Client: What chemical problem does this site on 6-carboxy-5,6,7,8-tetrahydropterin synthase, from Planctomycetota, pose for a minibinder?

Consultant: It combines an exposed strand edge, hydrophobic patches and an aspartate-rich loop, so a binder faces backbone groups, greasy surfaces and charges side by side. All structures and binding outcomes here are predictions, with no measured affinities behind them.

Client: The target sequence is MEAGSGKIWFRQGQSHNSRVWFNILSAVFRLTINSSFSAAHSLVIRGVAEPVHGHDWQVEAVVRGAKLDSDGLLCDFHELEQTLAEIIDPFQTADLNSATAFEGLNPSAEVVASYIAQKLSLSLPSGVDLESLSVTEAPGCKATWSPS

The starting binder is GRELTEAERSRVHQRAARAAALAFAQDQGIDLGRVVIDLTRSKDGSSFAIEFERPGEPPMNATVYVLSDTEWELEYDGQTWEFTKEDVDAIFQ

Folding the sequences together gives this model.
């Protein structure tokens, strides 16, 4: 079973198969998925409404699975990405101030992150936990939600 | 012919990236019992970024590139290693 240049995979670890197996089982994995949407918002700051601003929002979600599926994976990237896309789809090309998700709220990056995090957490399979949810509304302008 | 679905292809590539992360960590002497491995799939599914978070040390960053449904390339610090489905299967047998 020798293949590929570099040969990193084929150290003489076969005589150490049980040790490799143990280490593999002890490793902690986190999965990170990314998505985006284009939306506008207007914030009220110190009683003054700011002009409506449009952004290309970047969304990052980090999950950790508690048990492996039948293929030895914590969870499926494809399914996670589809779930996140469904949550943010109503925001595509939207004015967030008009979205029912933010009725009565100032749709800041922090509020947007919290909403997406809450929806994603409820939609995750049993045994998969959301570790963080970040939205970036502009370079250097990132808000991150984390569980308590 | 016989083609994998997008979901099946995604799982094949994810399994390969996981195998690469574990094998690379072991080759580099990274303590698997103390490391956290963050795996991130690119938007188009053509690559996986791997970050190894080690207590008290700078993180290490590698990338797995998808070459085909049975072939991949691990890249770290300008060096590359190609591997195949047979390599991946050998790790998990």
């Amino acid at each position: 079973m020798e293949a590929g240049s570099g040969k990193i995979w084929f150290r003489q670890g076969q005589s150490h198969n049980s040790r490799v197996w143990f280490n593999i089982l002890s490793a902690v994995f986190r999965l990170t998925i990314n998505s985006s949407f284009s939306a506008a918002h207007s914030l009220v700051i110190r009683g003054v409404a700011e002009p409506v601003h449009g952004h290309d929002w970047q969304v990052e979600a980090v999950v950790r699975g508690a048990k492996l599926d039948s293929d030895g994976l914590l969870c499926d990237f494809h399914e996670l990405e589809q779930t996140l896309a469904e949550i943010i789809d109503p925001f595509q090309t939207a004015d967030l101030n008009s979205a029912t998700a933010f009725e009565g709220l100032n749709p800041s990056a922090e509020v947007v992150a919290s909403y997406i995090a809450q929806k994603l957490s409820l939609s995750l399979p049993s045994g998969v936990d959301l570790e963080s949810l970040s939205v970036t509304e502009a370079p250097g302008c990132k808000a991150t939600w984390s569980p308590s | 012919g016989r083609e994998l679905t997008e979901a099946e292809r995604s799982r094949v590539h994810q399994r390969a990236a996981r195998a690469a992360a574990l094998a690379f960590a072991q080759d580099q002497g990274i303590d698997l019992g103390r490391v956290v491995i963050d795996l991130t799939r690119s938007k188009d599914g053509s690559s996986f970024a791997i970050e190894f978070e080690r207590p008290g040390e700078p993180p290490m960053n590698a990338t797995v590139y998808v070459l085909s449904d049975t072939e991949w390339e691990l890249e770290y610090d300008g060096q590359t290693w190609e591997f195949t489905k047979e390599d991946v299967d050998a790790i998990f047998q």

How do they meet?

Consultant: The binder's first strand pairs with the target's backbone at Val28, Arg30 and Thr32. Its first helix lies across the target's acidic loop and Phe77, while binder Trp81 and Phe83 reach the target's N-terminal region.

Client: Each candidate modifies the running best, initially this binder, and is compared with it. What about glutamine 14 to methionine, in the first helix?

Consultant: Gln14 packs against target Leu73 and Phe77 and hydrogen-bonds to the backbone of Cys75 and Phe77. The predicted effect is neutral, so the starting binder stays. Methionine loses those bonds but adds contact with target Leu31, Cys75 and Asp76, perhaps an even trade.

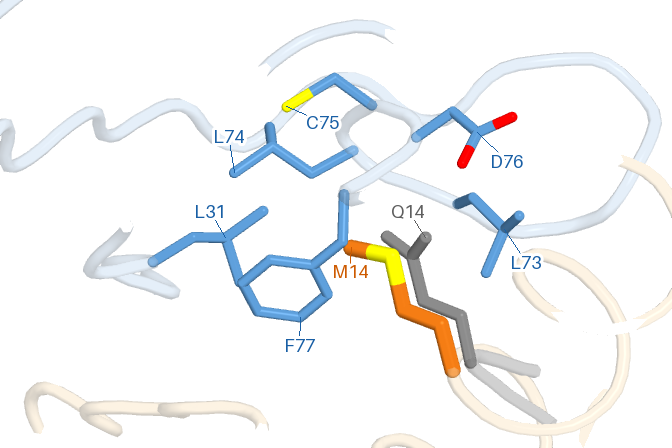
Glutamine 14 to methionine near target Leu31, Leu73 and Phe77, with the old side chain gray, the new one orange and target residues blue. Here and below, any dashes link polar atoms that lie close in one sampled model; the description keeps to bonds found in a majority of the models.

Client: And valine 36 to threonine, glutamate 53 to leucine and phenylalanine 92 to leucine?

Consultant: Val36, in the first strand, rests on target Val28 and Arg30. Glu53, in the second, forms a salt bridge with that arginine, and Phe92, in the second helix, has no lasting target contact. This candidate is expected to enhance affinity and becomes the running best. Thr36 still touches target Arg30, Leu53 hardly does, and Leu92 stays clear, while binder Phe83 picks up target Phe10. These contacts don't readily explain the gain, and no single substitution can take credit.

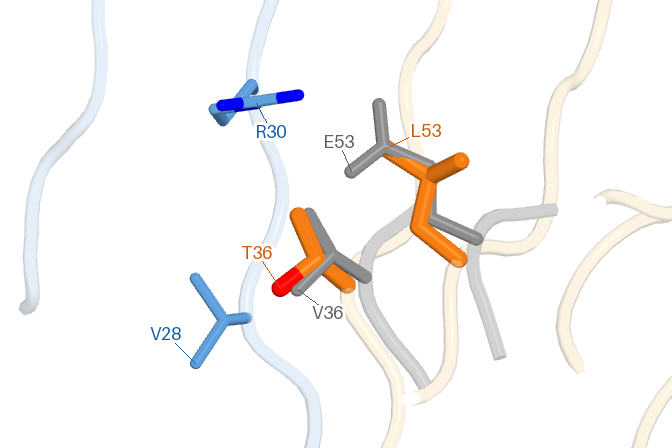
Valine 36 to threonine and glutamate 53 to leucine, with target Val28 and Arg30.

Client: What happens with aspartate 38 to histidine, in the first strand?

Consultant: Asp38 lies against target Arg30 and forms a salt bridge with it. The substitution is predicted to destabilize the complex and is dropped. Histidine keeps the packing and hydrogen-bonds to target Thr32, but the bridge disappears. With leucine at binder position 53, the arginine has no acidic partner left, which may be the cost.

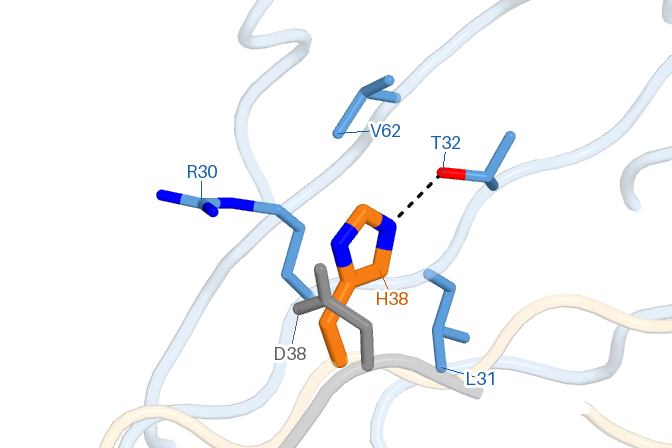
Aspartate 38 to histidine beside target Arg30, Leu31 and Thr32.

Client: How about aspartate 27 to leucine, aspartate 38 to tyrosine and arginine 41 to phenylalanine?

Consultant: In the running best, Asp27 of the first helix touches target Trp9, and Asp38 pairs with target Arg30. Arg41, in the first strand, leans on target Phe77 and forms a salt bridge to Glu81. This candidate is far less likely to bind, by the model, and is discarded. It has no reliable placement on the target, so new contacts can't be described. Removing two salt bridges at once is a plausible cause.

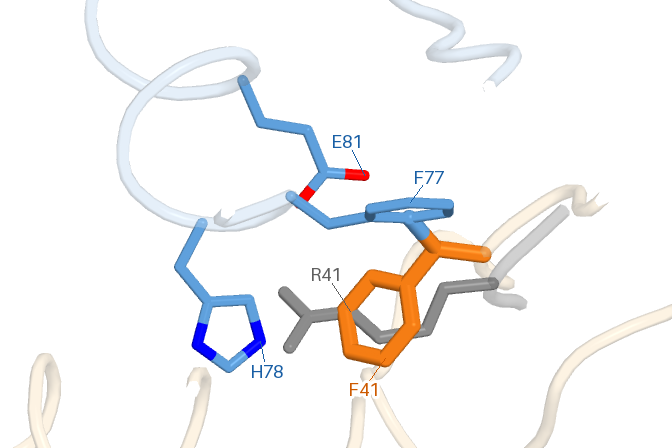
Arginine 41 to phenylalanine, with target Phe77, His78 and Glu81.

Client: Take glutamine 14 to leucine, glycine 33 to valine and isoleucine 91 to valine.

Consultant: Gln14 bonds to the target's backbone, Gly33 in a loop grazes target Ser26, and Ile91 in the second helix contacts target Phe10. The combination is predicted to bind more weakly and isn't kept. Leu14 touches target Leu31, Leu73 and Phe77 without the hydrogen bonds, Val33 still only grazes, and Val91 loses its contact. Binder Arg11 also gives up its bridge to target Asp76, though binder Ser10 gains hydrogen bonds. Methionine sheds the same backbone bonds harmlessly, so their loss alone seems an insufficient explanation.

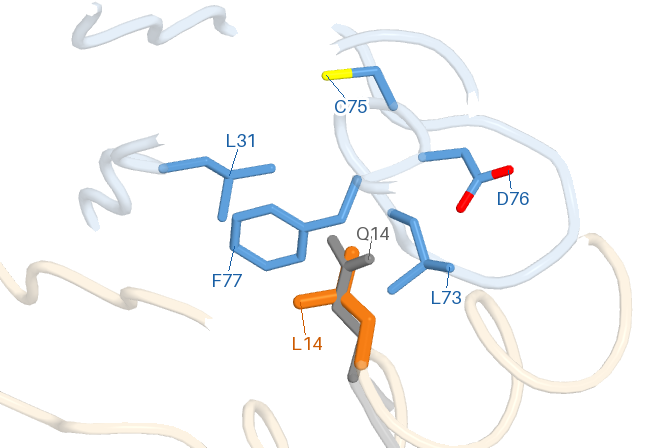
Glutamine 14 to leucine among target Leu31, Leu73, Cys75 and Phe77.

Client: What of glutamine 26 to lysine, leucine 39 to isoleucine and glutamate 82 to arginine?

Consultant: Gln26, in the first helix, hydrogen-bonds to target Ser15, and Glu82, in the fifth strand, makes a backbone bond with target Gly6. Leu39, in the pairing strand, nestles against target Phe29, Leu31 and Phe77. Here the predicted effect is negative, leaving the running best unchanged. Lys26 shifts to target Gly13, and Arg82 touches target Glu2. Ile39 preserves the strand pairing but misses target Leu31. Its different branching may fit less well, although the other substitutions could equally be responsible.

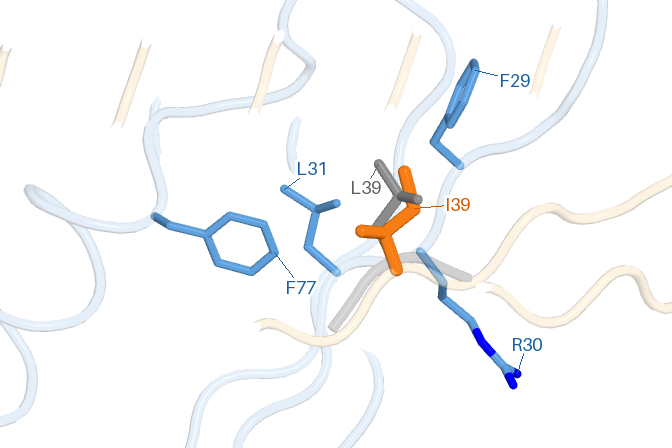
Leucine 39 to isoleucine, with target Phe29, Leu31 and Phe77.

Client: And arginine 11 to phenylalanine, arginine 15 to lysine and leucine 32 to valine?

Consultant: Arg11, in the first helix, forms salt bridges with target Asp69, Asp71 and Asp76. Nearby Arg15 brushes target Asp71 and Leu73, and Leu32, in a loop, sits on target Asn23 and Ala27. The set is expected to reduce affinity and is left behind. Phe11 retains only target Leu73, Lys15 makes no persistent contact, and Val32 scarcely reaches its neighbors. Weaker contact with both the acidic loop and the region around target Ala27 may add up.

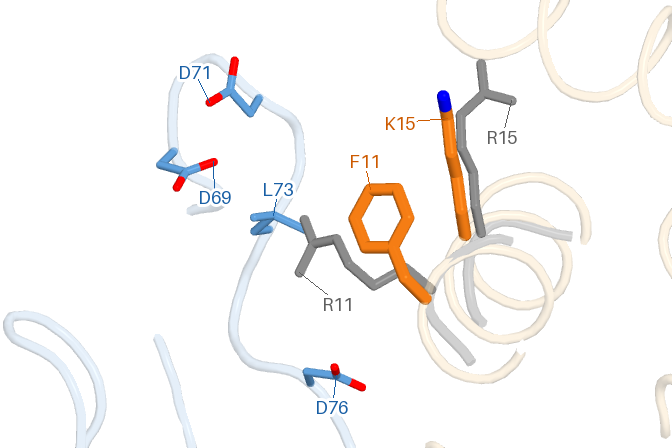
Arginine 11 to phenylalanine and arginine 15 to lysine, facing target Asp69, Asp71, Leu73 and Asp76.

Client: What does glutamate 86 to aspartate do?

Consultant: Glu86, in the second helix, has no regular target partner. Predicted affinity is about the same, and the running best stands. Aspartate has no partner either, and although binder Asp87 loses contact with target Phe10, shortening an unengaged acid apparently matters little.

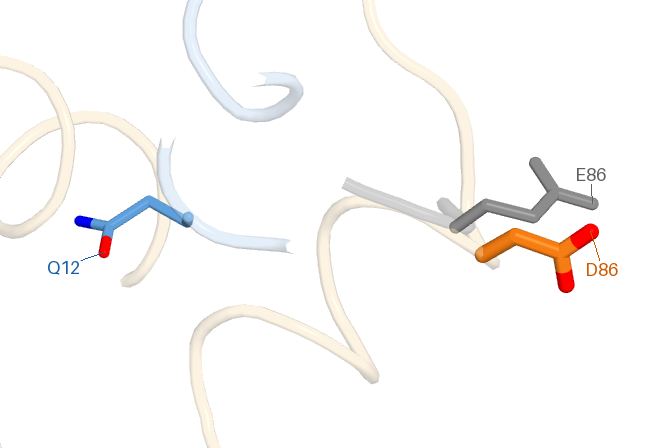
Glutamate 86 to aspartate, with target Gln12.

Client: And alanine 7 to histidine?

Consultant: Ala7, early in the first helix, touches target His78. The candidate is about as likely to bind, by the model, and isn't adopted. Histidine hydrogen-bonds to target Asp76 and packs against it, His78 and Glu79. Such polar contacts may merely replace interactions with water.

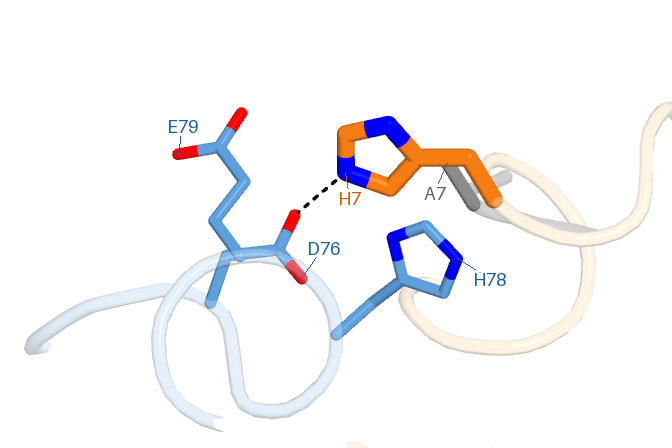
Alanine 7 to histidine near target Asp76, His78 and Glu79.

Client: How does threonine 36 to asparagine fare?

Consultant: Thr36 rests against target Arg30. The substitution is predicted to destabilize the complex, so threonine stays. Asparagine touches the same arginine, and contacts alone don't explain the decline. Threonine and valine branch at the beta carbon, which suits a strand, so asparagine may support the pairing less well.

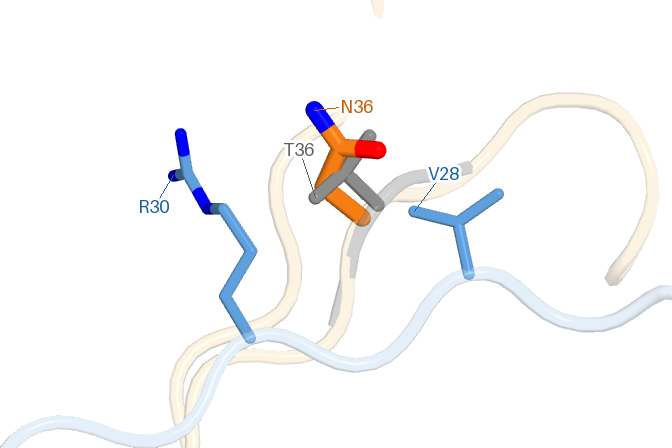
Threonine 36 to asparagine beside target Val28 and Arg30.

Client: What about arginine 18 to threonine, in the first helix?

Consultant: Arg18 packs on target Phe29 and Gly72 and hydrogen-bonds to the Gly72 backbone. This candidate is predicted to bind more tightly and becomes the running best. Threonine only skims target Phe29, Leu68, Gly72 and Leu73. Binder Arg15 now bonds to the backbone of target Asp71, and binder Ser10 contacts target His78, while binder Leu39 loses target Phe29 and Leu31. Taking a bulky charge out of largely hydrophobic surroundings may let the helix settle better.

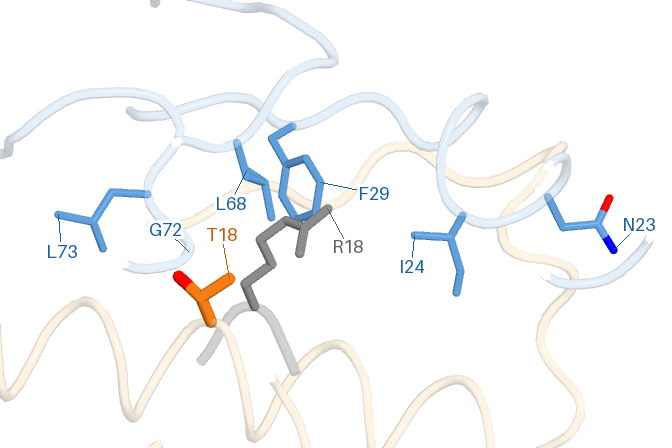
Arginine 18 to threonine among target Phe29, Leu68, Gly72 and Leu73.

Client: Consider arginine 11 to phenylalanine with glycine 33 to tyrosine and threonine 40 to tyrosine.

Consultant: Arg11 bridges to the target's aspartates, Gly33 lightly touches target Ser26, and Thr40, in the first strand, contacts target Thr32. The predicted effect is neutral, and none is retained. Phe11 packs against target Asp71 and Leu73, Tyr33 gains packing and a backbone hydrogen bond with target Ser26, and Tyr40 keeps its predecessor's contact. Either those gains offset the lost salt bridges, or the bridges matter less than they appear to.

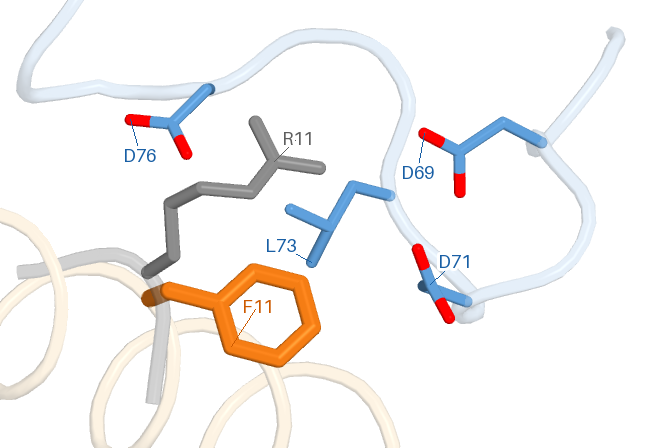
Arginine 11 to phenylalanine, with target Asp69, Asp71, Leu73 and Asp76.

Client: And arginine 15 to alanine, arginine 41 to lysine and leucine 92 to phenylalanine?

Consultant: Arg15 bonds to the backbone of target Asp71, Arg41 engages target Phe77 and Glu81, and Leu92 just reaches target Asp71 and Gly72. Expected affinity hardly moves, so the running best holds. Ala15 loses the bond, while Phe92 packs more fully on target Asp71 and Gly72. Lys41 preserves both packing and salt bridge, suggesting that either long, positive side chain can serve.

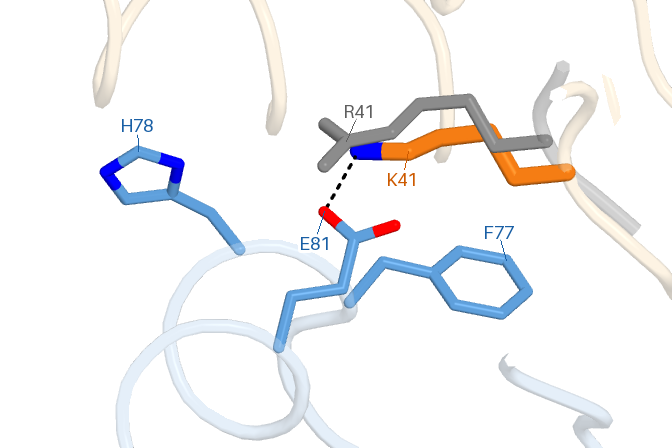
Arginine 41 to lysine near target Phe77 and Glu81.

Client: What about threonine 36 to valine?

Consultant: In the current running best, Thr36 contacts target Val28 and Arg30. The reversal is predicted to bind about as tightly, and threonine remains. Valine makes the same contacts, so the branched shape seems to count for more than the hydroxyl.

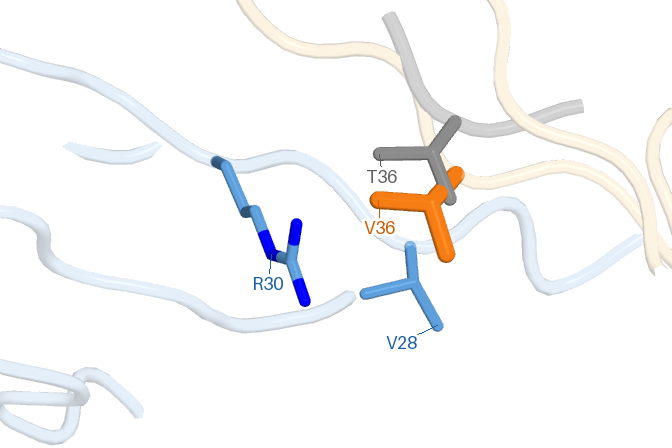
Threonine 36 to valine, with target Val28 and Arg30.

Client: And alanine 16 to glycine, aspartate 38 to histidine and leucine 53 to glutamate?

Consultant: Ala16, in the first helix, makes no sustained target contact. Asp38 bridges to target Arg30 and now hydrogen-bonds to Thr32, while Leu53 hardly reaches the arginine. Together they are predicted to stabilize the complex, giving a new running best. His38 packs along target Arg30, Leu31 and Thr32 and keeps the hydrogen bond, Glu53 restores its salt bridge, and Gly16 stays out of contact. Histidine alone is unfavorable in the earlier candidate, so it may suit this position only when another acid pairs with target Arg30. Other positions differ too, so that remains an inference.

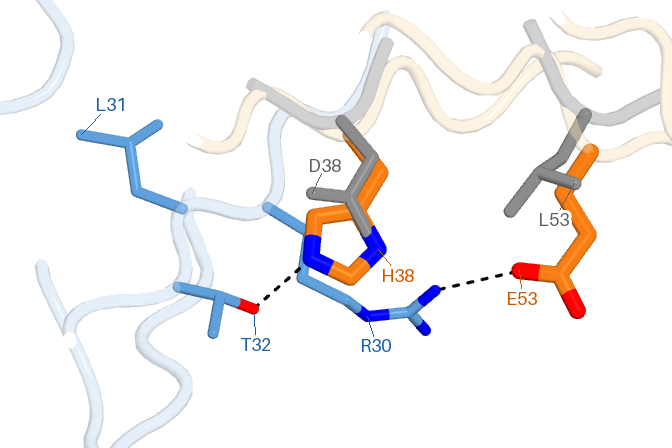
Aspartate 38 to histidine and leucine 53 to glutamate, with target Arg30, Leu31 and Thr32.

Client: Which design is best overall?

Consultant: That one, which is predicted to bind far more tightly than the start and has a confidently modelled interface. It carries Gly16, Thr18, Thr36, His38 and Leu92, with the original Glu53 restored.

Its sequence is GRELTEAERSRVHQRGATAAALAFAQDQGIDLGRVTIHLTRSKDGSSFAIEFERPGEPPMNATVYVLSDTEWELEYDGQTWEFTKEDVDAILQ

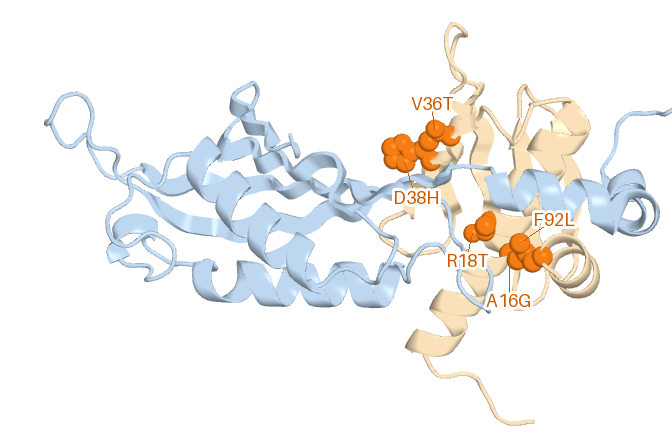
The final complex, with the target pale blue, the binder pale orange and side chains that differ from the start as orange spheres.

Client: So what does this target want from a binder?

Consultant: The predictions favor a strand paired with target Val28, Arg30 and Thr32, with threonine or valine at binder position 36 and an acid at 38 or 53 for target Arg30. Histidine at 38 with glutamate at 53 appears in the best design. Around target Phe77, that design keeps binder Leu39 and Phe48, with room for glutamine or methionine at 14 and arginine or lysine at 41, which also reaches target Glu81.

Threonine is favored over arginine at binder position 18. Binder Arg11 complements the acidic loop, though it seems replaceable in some combinations, and binder Trp81 and Phe83, never varied, cover target Trp9. The predictions argue against asparagine at 36, leaving target Arg30 without an acid, and swapping several charged interface residues for hydrophobic ones at once.